# Editing a nanobody against VacJ

Let's begin with a tryptophan. It sits at the end of a helix in the bacterial protein VacJ, our target, just after two glycines, so the bulkiest side chain neighbours a stretch of bare backbone.

Here is the target: MLNRSALILRYKEPAVRWINKADPNPDGPAITLDDVNEERTVYLIDEEVADTPEQLRKWVKANFRPLFESELGGWYVDPDLWPRKLTLKLFDEWFTVECHTMIFDTVGGPIEDDEI

And here is our starting nanobody: QVQLQESGGGLVQAGGSLRLSCAVSGSTSRRYNNGWYRQAPGKQREFVASISRKGRTHYRDSVKGRFTISRDNAKNTVYLQMNSLKPEDTAVYYCNAKLVGGSLLAGDEDYWGQGTQVTVSS

Structure prediction before any mutation:
């Protein structure tokens, strides 16, 4: 079992509305709530951060902005299409934080970064 | 390390078309945002087009309707189809791969190709 926890952001309706409206002339069908939550980024965080809800919330308060930017940049690279201010309040309106503590590596061996 | 190599540039008459290719190697990364930028002599590099890892496209106003960015995941290659070319489009075109807000421990990633010359004659 890995000494990490997995943080995953579940999208809420306000985020889905932004995805669909940030480019006024979108190609293709509108993205739905089910679409955005089908495949999500897994953020590995320190195991101890997930020990209590209070520790997790403290970590989120300190780190929500990079998380937010990572998600926004996955949909639109141009920051001019992003919300003007990235606040914790907006983050909470757009996402629910999900955290999972049971992570098994079924492959074994070193985990490597693709940047190598 | 991610490496980008552009091809498909050349000389074309105004009104003509070119298709640029950007081969991506050195990574299994389907998670990058890709873009095309251009730089004319004596000018700053400017944004042309992008396609996000989720497939949303965005274009500079002056090229919208004439240029189309696309990505072939099977070939790990990004394309820029350029139609109705004008002398003002003459520039070196650069391919870009970008990961915004990369690892919280590693920061953003930003990779560039060496560029391919596009020359549009009047």
């Amino acid at each position: 079992m890995l000494n990490r926890s997995a943080l995953i952001l579940r999208y809420k309706e306000p985020a889905v509305r932004w995805i669909n409206k940030a480019d006024p002339n979108p190609d293709g069908p509108a993205i739905t709530l089910d679409d955005v939550n089908e495949e999500r980024t897994v953020y590995l965080i320190d195991e101890e951060v997930a020990d209590t809800p209070e520790q997790l919330r403290k970590w989120v308060k300190a780190n929500f902005r990079p998380l937010f930017e990572s998600e926004l940049g996955g949909w639109y690279v141009d920051p001019d299409l992003w919300p003007r201010k990235l606040t914790l309040k907006l983050f909470d309106e757009w996402f629910t934080v999900e955290c999972h503590t049971m992570i098994f590596d079924t492959v074994g061996g070193p985990i490597e970064d693709d940047e190598i | 390390q991610v490496q980008l190599q552009e091809s498909g540039g050349g000389l074309v008459q105004a009104g003509g078309s070119l298709r640029l290719s950007c081969a991506v190697s050195g990574s299994t990364s389907r998670r990058y945002n890709n873009g095309w930028y251009r730089q004319a002599p004596g000018k700053q590099r400017e944004f042309v087009a992008s396609i996000s890892r989720k497939g949303r496209t965005h274009y500079r106003d002056s090229v919208k309707g004439r240029f189309t960015i696309s990505r072939d995941n099977a070939k790990n290659t990004v394309y820029l189809q350029m139609n109705s070319l004008k002398p003002e489009d003459t520039a070196v075109y650069y391919c870009n791969a970008k990961l915004v807000g990369g690892s919280l421990l590693a920061g953003d990633e930003d990779y560039w190709g060496q560029g391919t010359q596009v020359t549009v004659s009047s």

Numbering runs sequentially along each chain, with no antibody scheme. Every structure and change in binding we discuss is computed, not measured.

That tryptophan is Trp75, and the nanobody's second binding loop, CDR2, lies against it. CDR1 reaches target Gly73, Val77 and Asp114, while CDR3 spans from target Pro66 to Glu115 in the acidic tail. Each round edits the best nanobody so far, which we call the reference.

## Round 1: Arg56Thr

The Arg56Thr change seems to do nothing to predicted binding. In CDR2, arginine rests against target Trp75 and Tyr76, and the shorter threonine does too. Covering those rings apparently needs no positive charge. We keep the starting design.

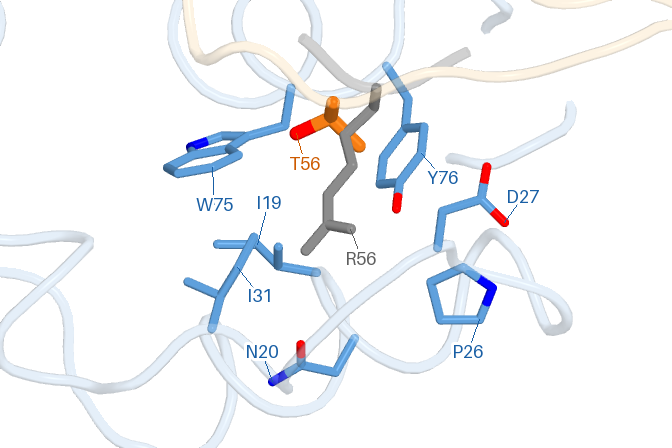
Arg56Thr near target Trp75 and Tyr76, with the old side chain gray, the new one orange and target residues blue. The close-ups each come from a single predicted structure, whose polar contacts are dashed; some don't hold up in repeat predictions, and the text doesn't count them.

## Round 2: Ser52Leu

With Ser52Leu applied, binding is predicted to be reduced. This CDR2 serine hydrogen-bonds to the backbone of target Gly74 and Trp75. Leucine is larger and has no hydroxyl, which may explain the loss, but the variant cannot be placed reliably on the target. Serine stays.

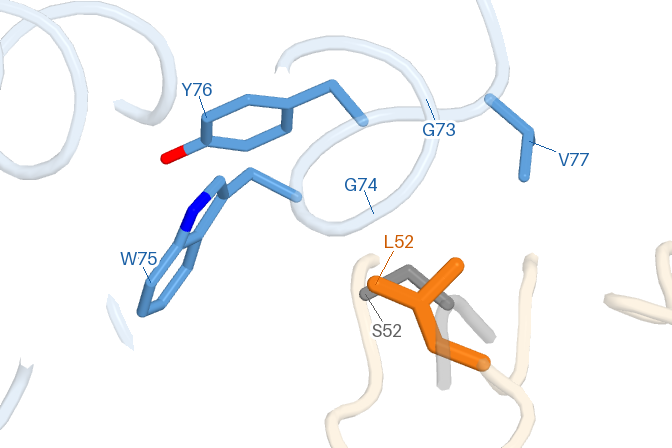
Ser52Leu beside target Gly74 and Trp75.

## Round 3: Glu109Tyr

Set against the reference, Glu109Tyr is judged better in predicted binding. The CDR3 glutamate sits close to target Glu115, negative against negative. Tyrosine instead lies against target Asp113 and hydrogen-bonds to it, while binder Arg53 gains a hydrogen bond to target Thr41. A neutral donor plausibly suits this acidic tail better than another acid. This becomes our reference.

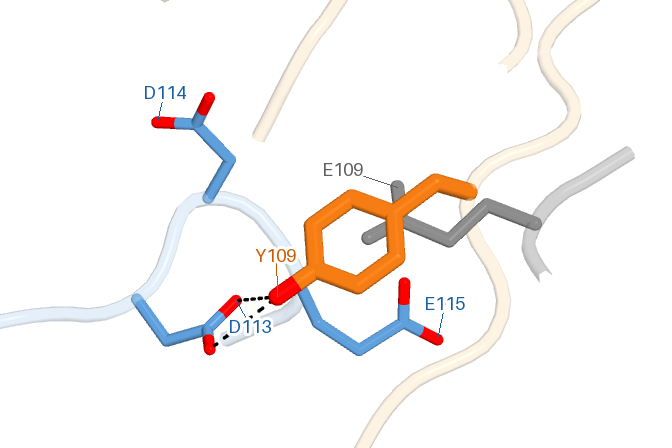
Glu109Tyr with target Asp113, Asp114 and Glu115.

## Round 4: Ser52Phe

As a result of Ser52Phe, computed affinity decreases sharply. No trustworthy complex emerges, so we can only infer that a rigid ring finds no room where serine meets the backbone of target Gly74 and Trp75. We drop the edit.

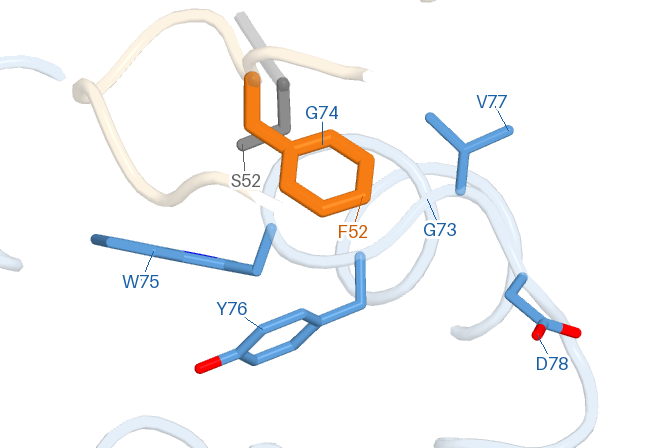
Ser52Phe, laid onto the earlier design's pose, near target Gly74 and Trp75.

## Round 5: Ser52Arg

In the prediction, Ser52Arg looks like a far worse binder than the reference. Again the pose is uncertain. Arginine can donate hydrogen bonds, so polarity alone seems insufficient to replace serine against the target backbone, and size probably matters. The reference stands.

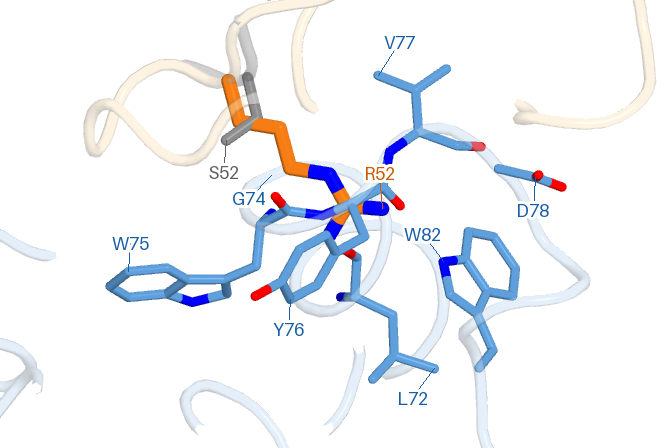
Ser52Arg, overlaid on the earlier design's pose, with target Gly74, Trp75 and Tyr76.

## Round 6: Thr57Asp

The Thr57Asp change seems to hurt modelled binding. Threonine, in CDR2, hydrogen-bonds to target Asp27, whereas aspartate only grazes target Asp23. A negative charge is probably unwelcome near these acids. Although binder Tyr109 gains contact with target Glu115, we keep threonine.

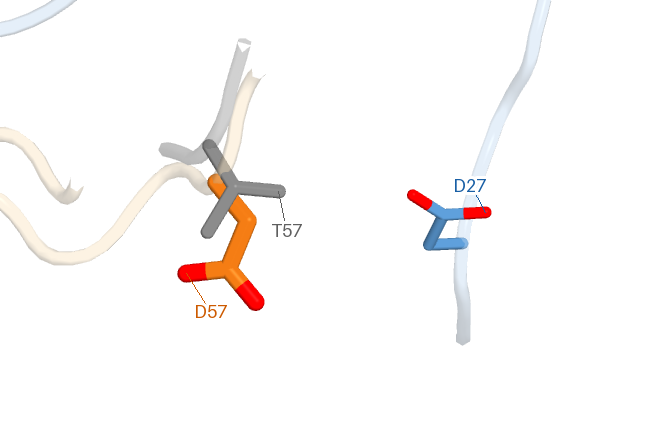
Thr57Asp near target Asp27.

## Round 7: Tyr111His

With Tyr111His applied, binding is expected to be maintained. Either ring at this CDR3 position hydrogen-bonds to target Glu115. Elsewhere, binder Tyr32 gains a hydrogen bond to that glutamate while binder Tyr109 loses its bond to target Asp113, perhaps an even trade. The reference is unchanged.

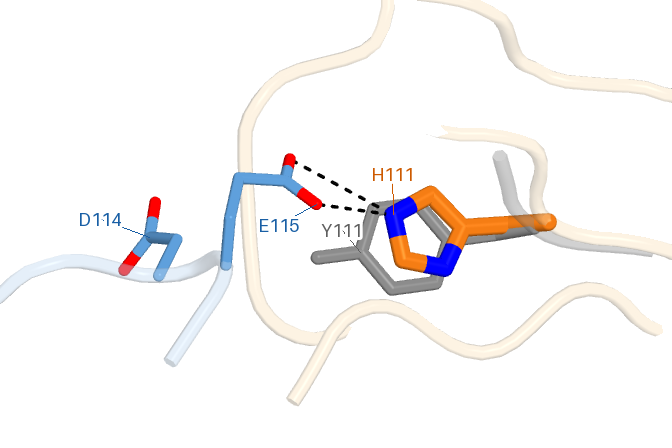
Tyr111His beside target Asp114 and Glu115.

## Round 8: Gly102Ile

We compare Gly102Ile with the reference, and its predicted binding is far better. Yet neither residue at this CDR3 position touches the target consistently.

The differences appear around CDR2. Binder Arg56 forms a salt bridge with target Asp23, and binder Thr57 and Tyr59 engage target Asn25. In exchange, hydrogen bonds to target Tyr76 and Asp27 go, as does contact with target Leu81. Replacing a flexible glycine may restrict CDR3 and alter how the nanobody settles, but local contacts don't explain the gain. We carry Ile102 forward alongside Tyr109.

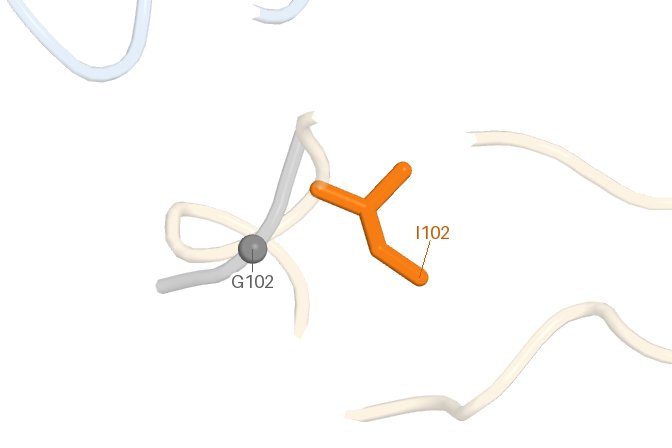
Gly102Ile, with no target residue close enough to be drawn.

## Round 9: Tyr32Gln/Asn33Tyr

As a result of Tyr32Gln/Asn33Tyr, predicted affinity falls steeply. In CDR1, Gln32 loses tyrosine's hydrogen bond to target Asp114. Binder Tyr33 leans on target Gly73, Gly74 and Val77, but lacks asparagine's bond to the Gly73 backbone, and the whole pose shifts. Either lost bond could matter, and we keep neither edit.

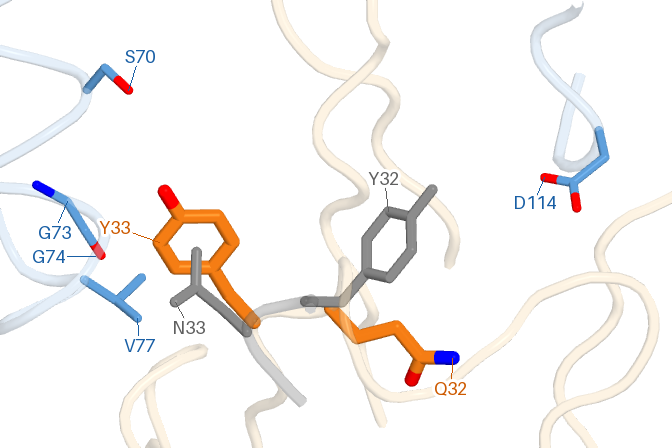
Tyr32Gln/Asn33Tyr with target Gly73, Gly74, Val77 and Asp114.

## Round 10: Ser103Ile/Tyr109Phe

As modelled, Ser103Ile/Tyr109Phe looks like a much weaker binder than the reference. In CDR3, Ile103 makes fuller contact with target Pro66 than serine does. Binder Phe109 still touches target Glu115, but loses the hydrogen bonds to it and to Asp113. The missing hydroxyl is a suspect, though we cannot separate the two edits. Both are dropped.

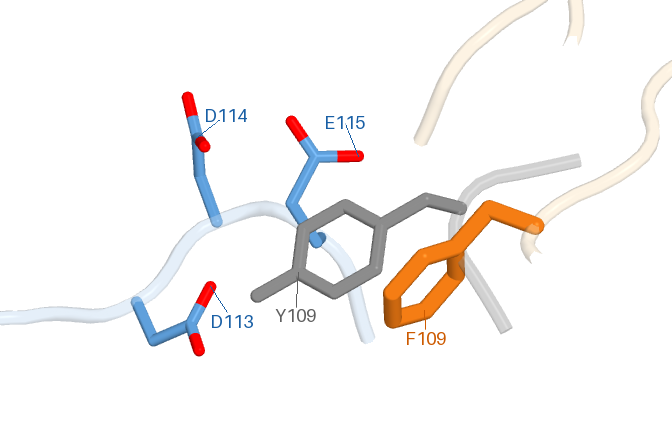
Tyr109Phe beside target Asp113, Asp114 and Glu115.

## Round 11: Tyr32Gln/Gly101Ser

The Tyr32Gln/Gly101Ser change seems to hurt computed binding. Binder position 32 again lets go of target Asp114. In CDR3, Gly101's backbone hydrogen bond with target Ser70 disappears, and the new serine merely brushes target Asp113 in a shifted pose. Both variants containing Tyr32Gln move and fare worse, which is suggestive without isolating that edit. We stay with the reference.

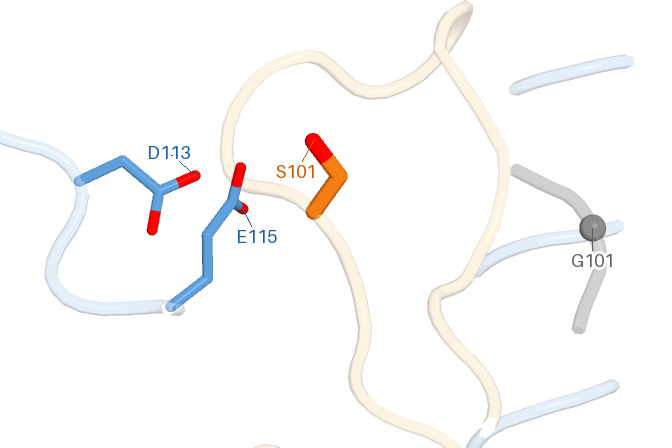
Gly101Ser near target Asp113 and Glu115, with the old binder laid onto the new pose.

## Round 12: Tyr109Met

With Tyr109Met applied, predicted binding is greatly reduced. Methionine keeps contact with target Glu115, but gives up target Asp113 and tyrosine's hydrogen bonds. CDR2 also loses links to target Asp23 and Asn25. A flexible, nonpolar chain appears to be a poor partner for the acidic tail, so tyrosine stays.

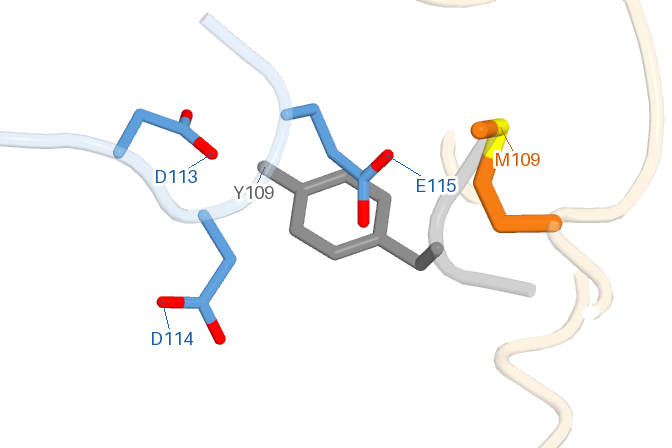
Tyr109Met with target Asp113, Asp114 and Glu115.

## Round 13: Tyr111Ile

Weighed against the reference, Tyr111Ile is judged worse in modelled binding. Isoleucine cannot supply the side-chain hydrogen bond to target Glu115 and finds no lasting contact, while binder Thr57 and Tyr59 release target Asn25. Since histidine keeps the Glu115 bond and is tolerated, this position seems to prefer a donor. We retain tyrosine.

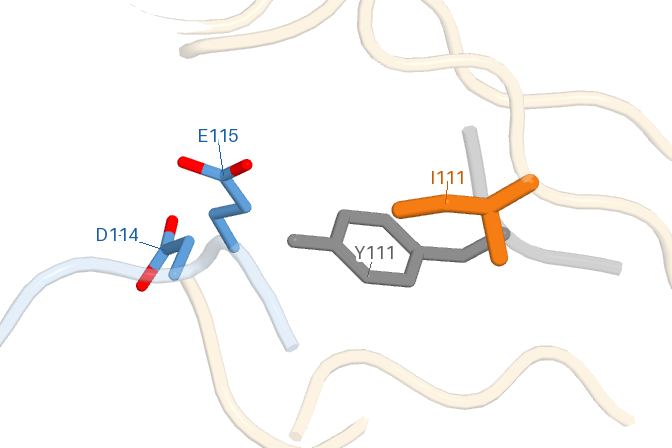
Tyr111Ile near target Asp114 and Glu115.

## Round 14: Tyr109Gln

As a result of Tyr109Gln, expected affinity drops a long way. Glutamine hydrogen-bonds to target Glu115 but misses Asp113, and binder Arg56 loses its salt bridge with target Asp23. So being neutral and polar is apparently not enough. Of the residues tried here, only tyrosine engages target Asp113, perhaps because its ring holds a hydroxyl at the necessary distance. We keep it.

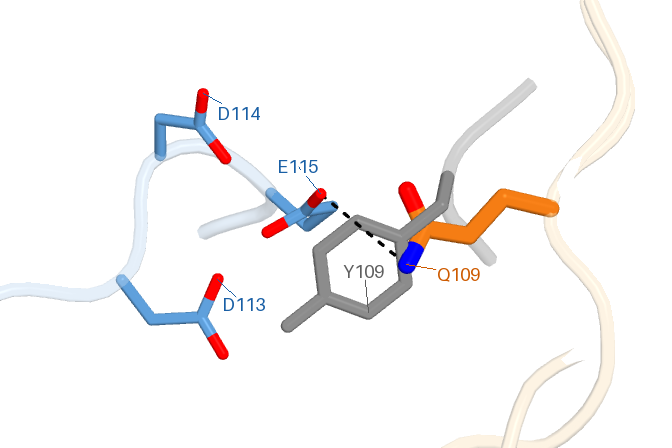
Tyr109Gln alongside target Asp113, Asp114 and Glu115.

## Round 15: Ser52Ala/His58Asn

The Ser52Ala/His58Asn variant looks like a worse binder in the prediction. Alanine is small, but loses serine's hydrogen bonds to the backbone of target Gly74 and Trp75. Further along CDR2, Asn58 only skims the target, as histidine does. The contacts point toward the lost hydroxyl, without proving it responsible. Neither edit is kept.

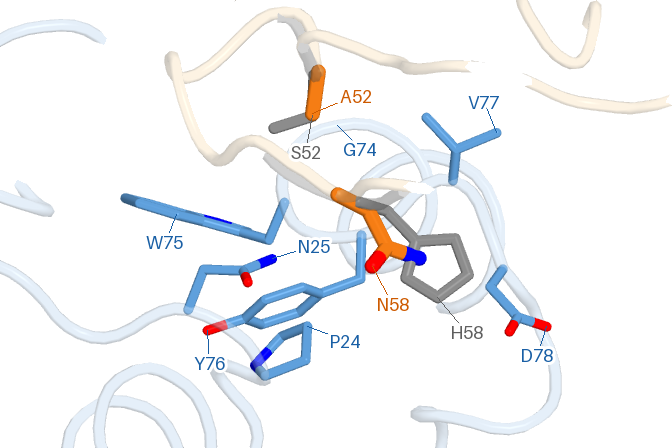
Ser52Ala/His58Asn with target Pro24, Asn25, Gly74, Trp75 and Asp78.

## Round 16: His58Glu/Gly101Ser

The His58Glu/Gly101Ser change seems to help predicted binding. Where histidine hardly reaches the target, glutamate nestles against target Tyr76, Val77 and Leu81 and hydrogen-bonds to the backbone of Val77 and Asp78. Backbone amides are good partners for a carboxylate, which may outweigh repulsion from the nearby Asp78 side chain.

Meanwhile, binder position 101 loses its bond to target Ser70, binder Ile102 settles onto target Pro66 and Ser70, and binder Leu104 reaches target Trp59. Neither edit is tested alone, so the credit belongs to the pair, and both enter the reference.

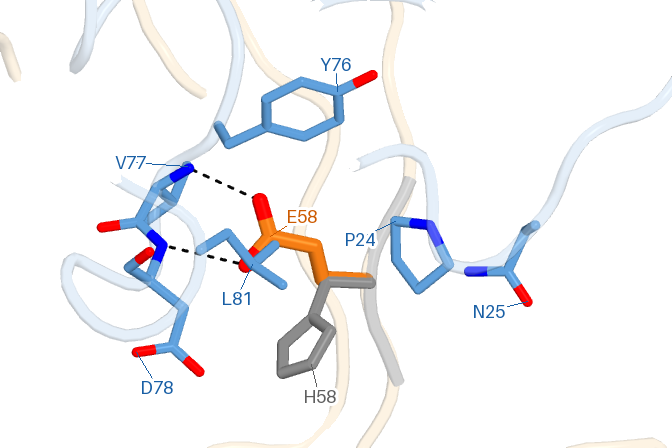
His58Glu among target Tyr76, Val77, Asp78 and Leu81.

## Round 17: Ser52Leu/Glu58Ala

With Ser52Leu/Glu58Ala applied, computed binding is severely reduced. Both edits remove CDR2 side chains that hydrogen-bond to the target backbone between Gly74 and Asp78, and no dependable pose remains. Ser52Leu is already unfavorable alone in an earlier design, so alanine's share is unknown. We discard both.

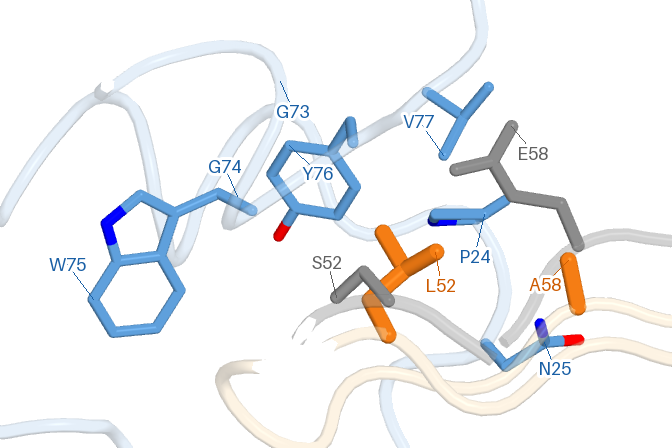
Ser52Leu/Glu58Ala near target Gly74, Trp75, Tyr76 and Val77.

## Round 18: Lys54Ile

Compared with the reference, Lys54Ile is judged far worse in predicted binding. Isoleucine still lies against target Gly74 and Trp75, but the CDR2 lysine's hydrogen bonds to the backbones of target Glu39 and Gly74 are gone. A short, branched side chain probably sacrifices lysine's polar reach and may also disturb the loop backbone. Lysine stays.

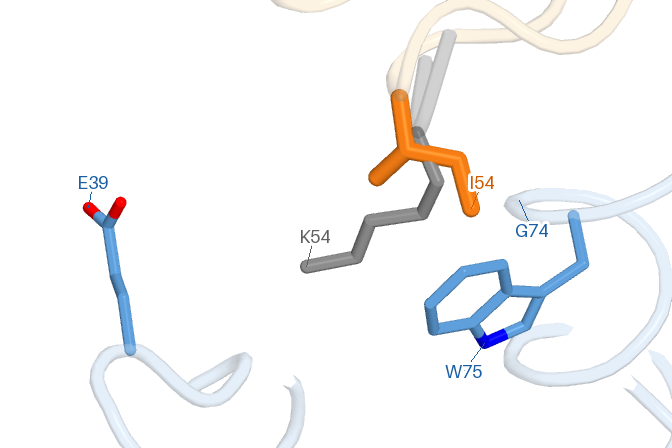
Lys54Ile with target Glu39, Gly74 and Trp75.

## Round 19: Arg56Met/Leu104Ile

After Arg56Met/Leu104Ile, modelled affinity holds. Methionine gives up the salt bridge to target Asp23 but touches that residue, along with target Ile31, Trp75 and Tyr76. In CDR3, Ile104 keeps target Trp59 and Pro66 while losing Asn63 and Leu67. The edits may each be neutral, or they may cancel. The reference stands.

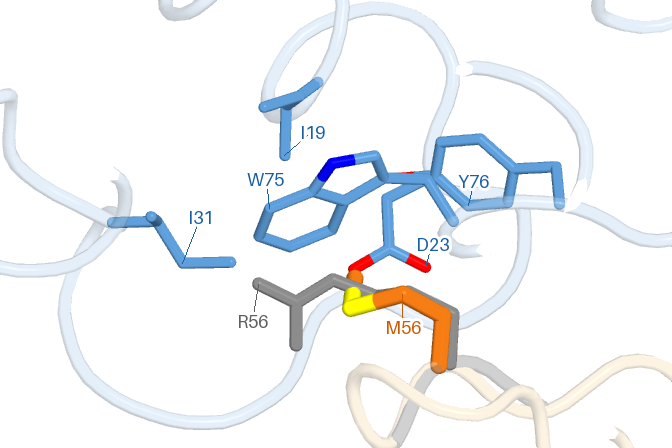
Arg56Met beside target Asp23, Ile31, Trp75 and Tyr76.

## What this target wants

Our best design comes from round 16. It carries His58Glu/Gly101Ser/Gly102Ile/Glu109Tyr and is predicted to bind far better than the start.

Here is its sequence: QVQLQESGGGLVQAGGSLRLSCAVSGSTSRRYNNGWYRQAPGKQREFVASISRKGRTEYRDSVKGRFTISRDNAKNTVYLQMNSLKPEDTAVYYCNAKLVSISLLAGDYDYWGQGTQVTVSS

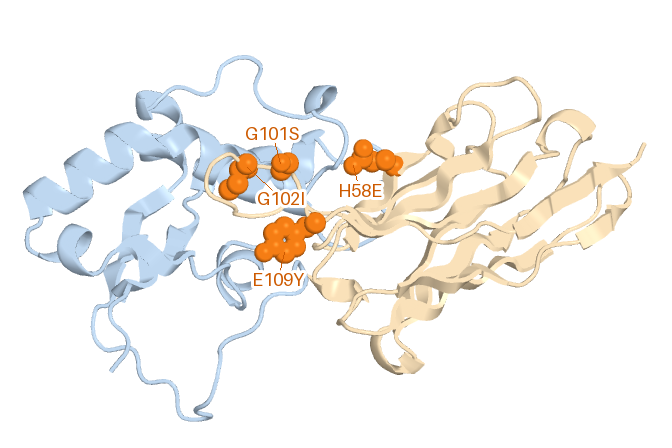
The whole final complex, with the target pale blue, the binder pale orange and side chains that differ from the start as orange spheres.

So what do the predictions favor? First, they favor hydrogen bonds to the target backbone around Trp75. The binder supplies these through a small serine at 52, lysine at 54, asparagine at 33 and glutamate at 58, although the evidence for the last two comes from paired edits. Binder position 56 is more forgiving, with threonine or methionine also covering the target's aromatic rings.

Second, they favor hydrogen-bonding rings against the acidic tail: tyrosine at binder position 109, tyrosine or histidine at 111, and probably tyrosine at 32. Third, they favor isoleucine over glycine at binder position 102, which ends up joining Leu104 against the target's Pro66 helix.

What they disfavor on the binder is bulk at 52, aspartate at 57, isoleucine in place of the donors at 54 and 111, and every alternative to tyrosine tried at 109.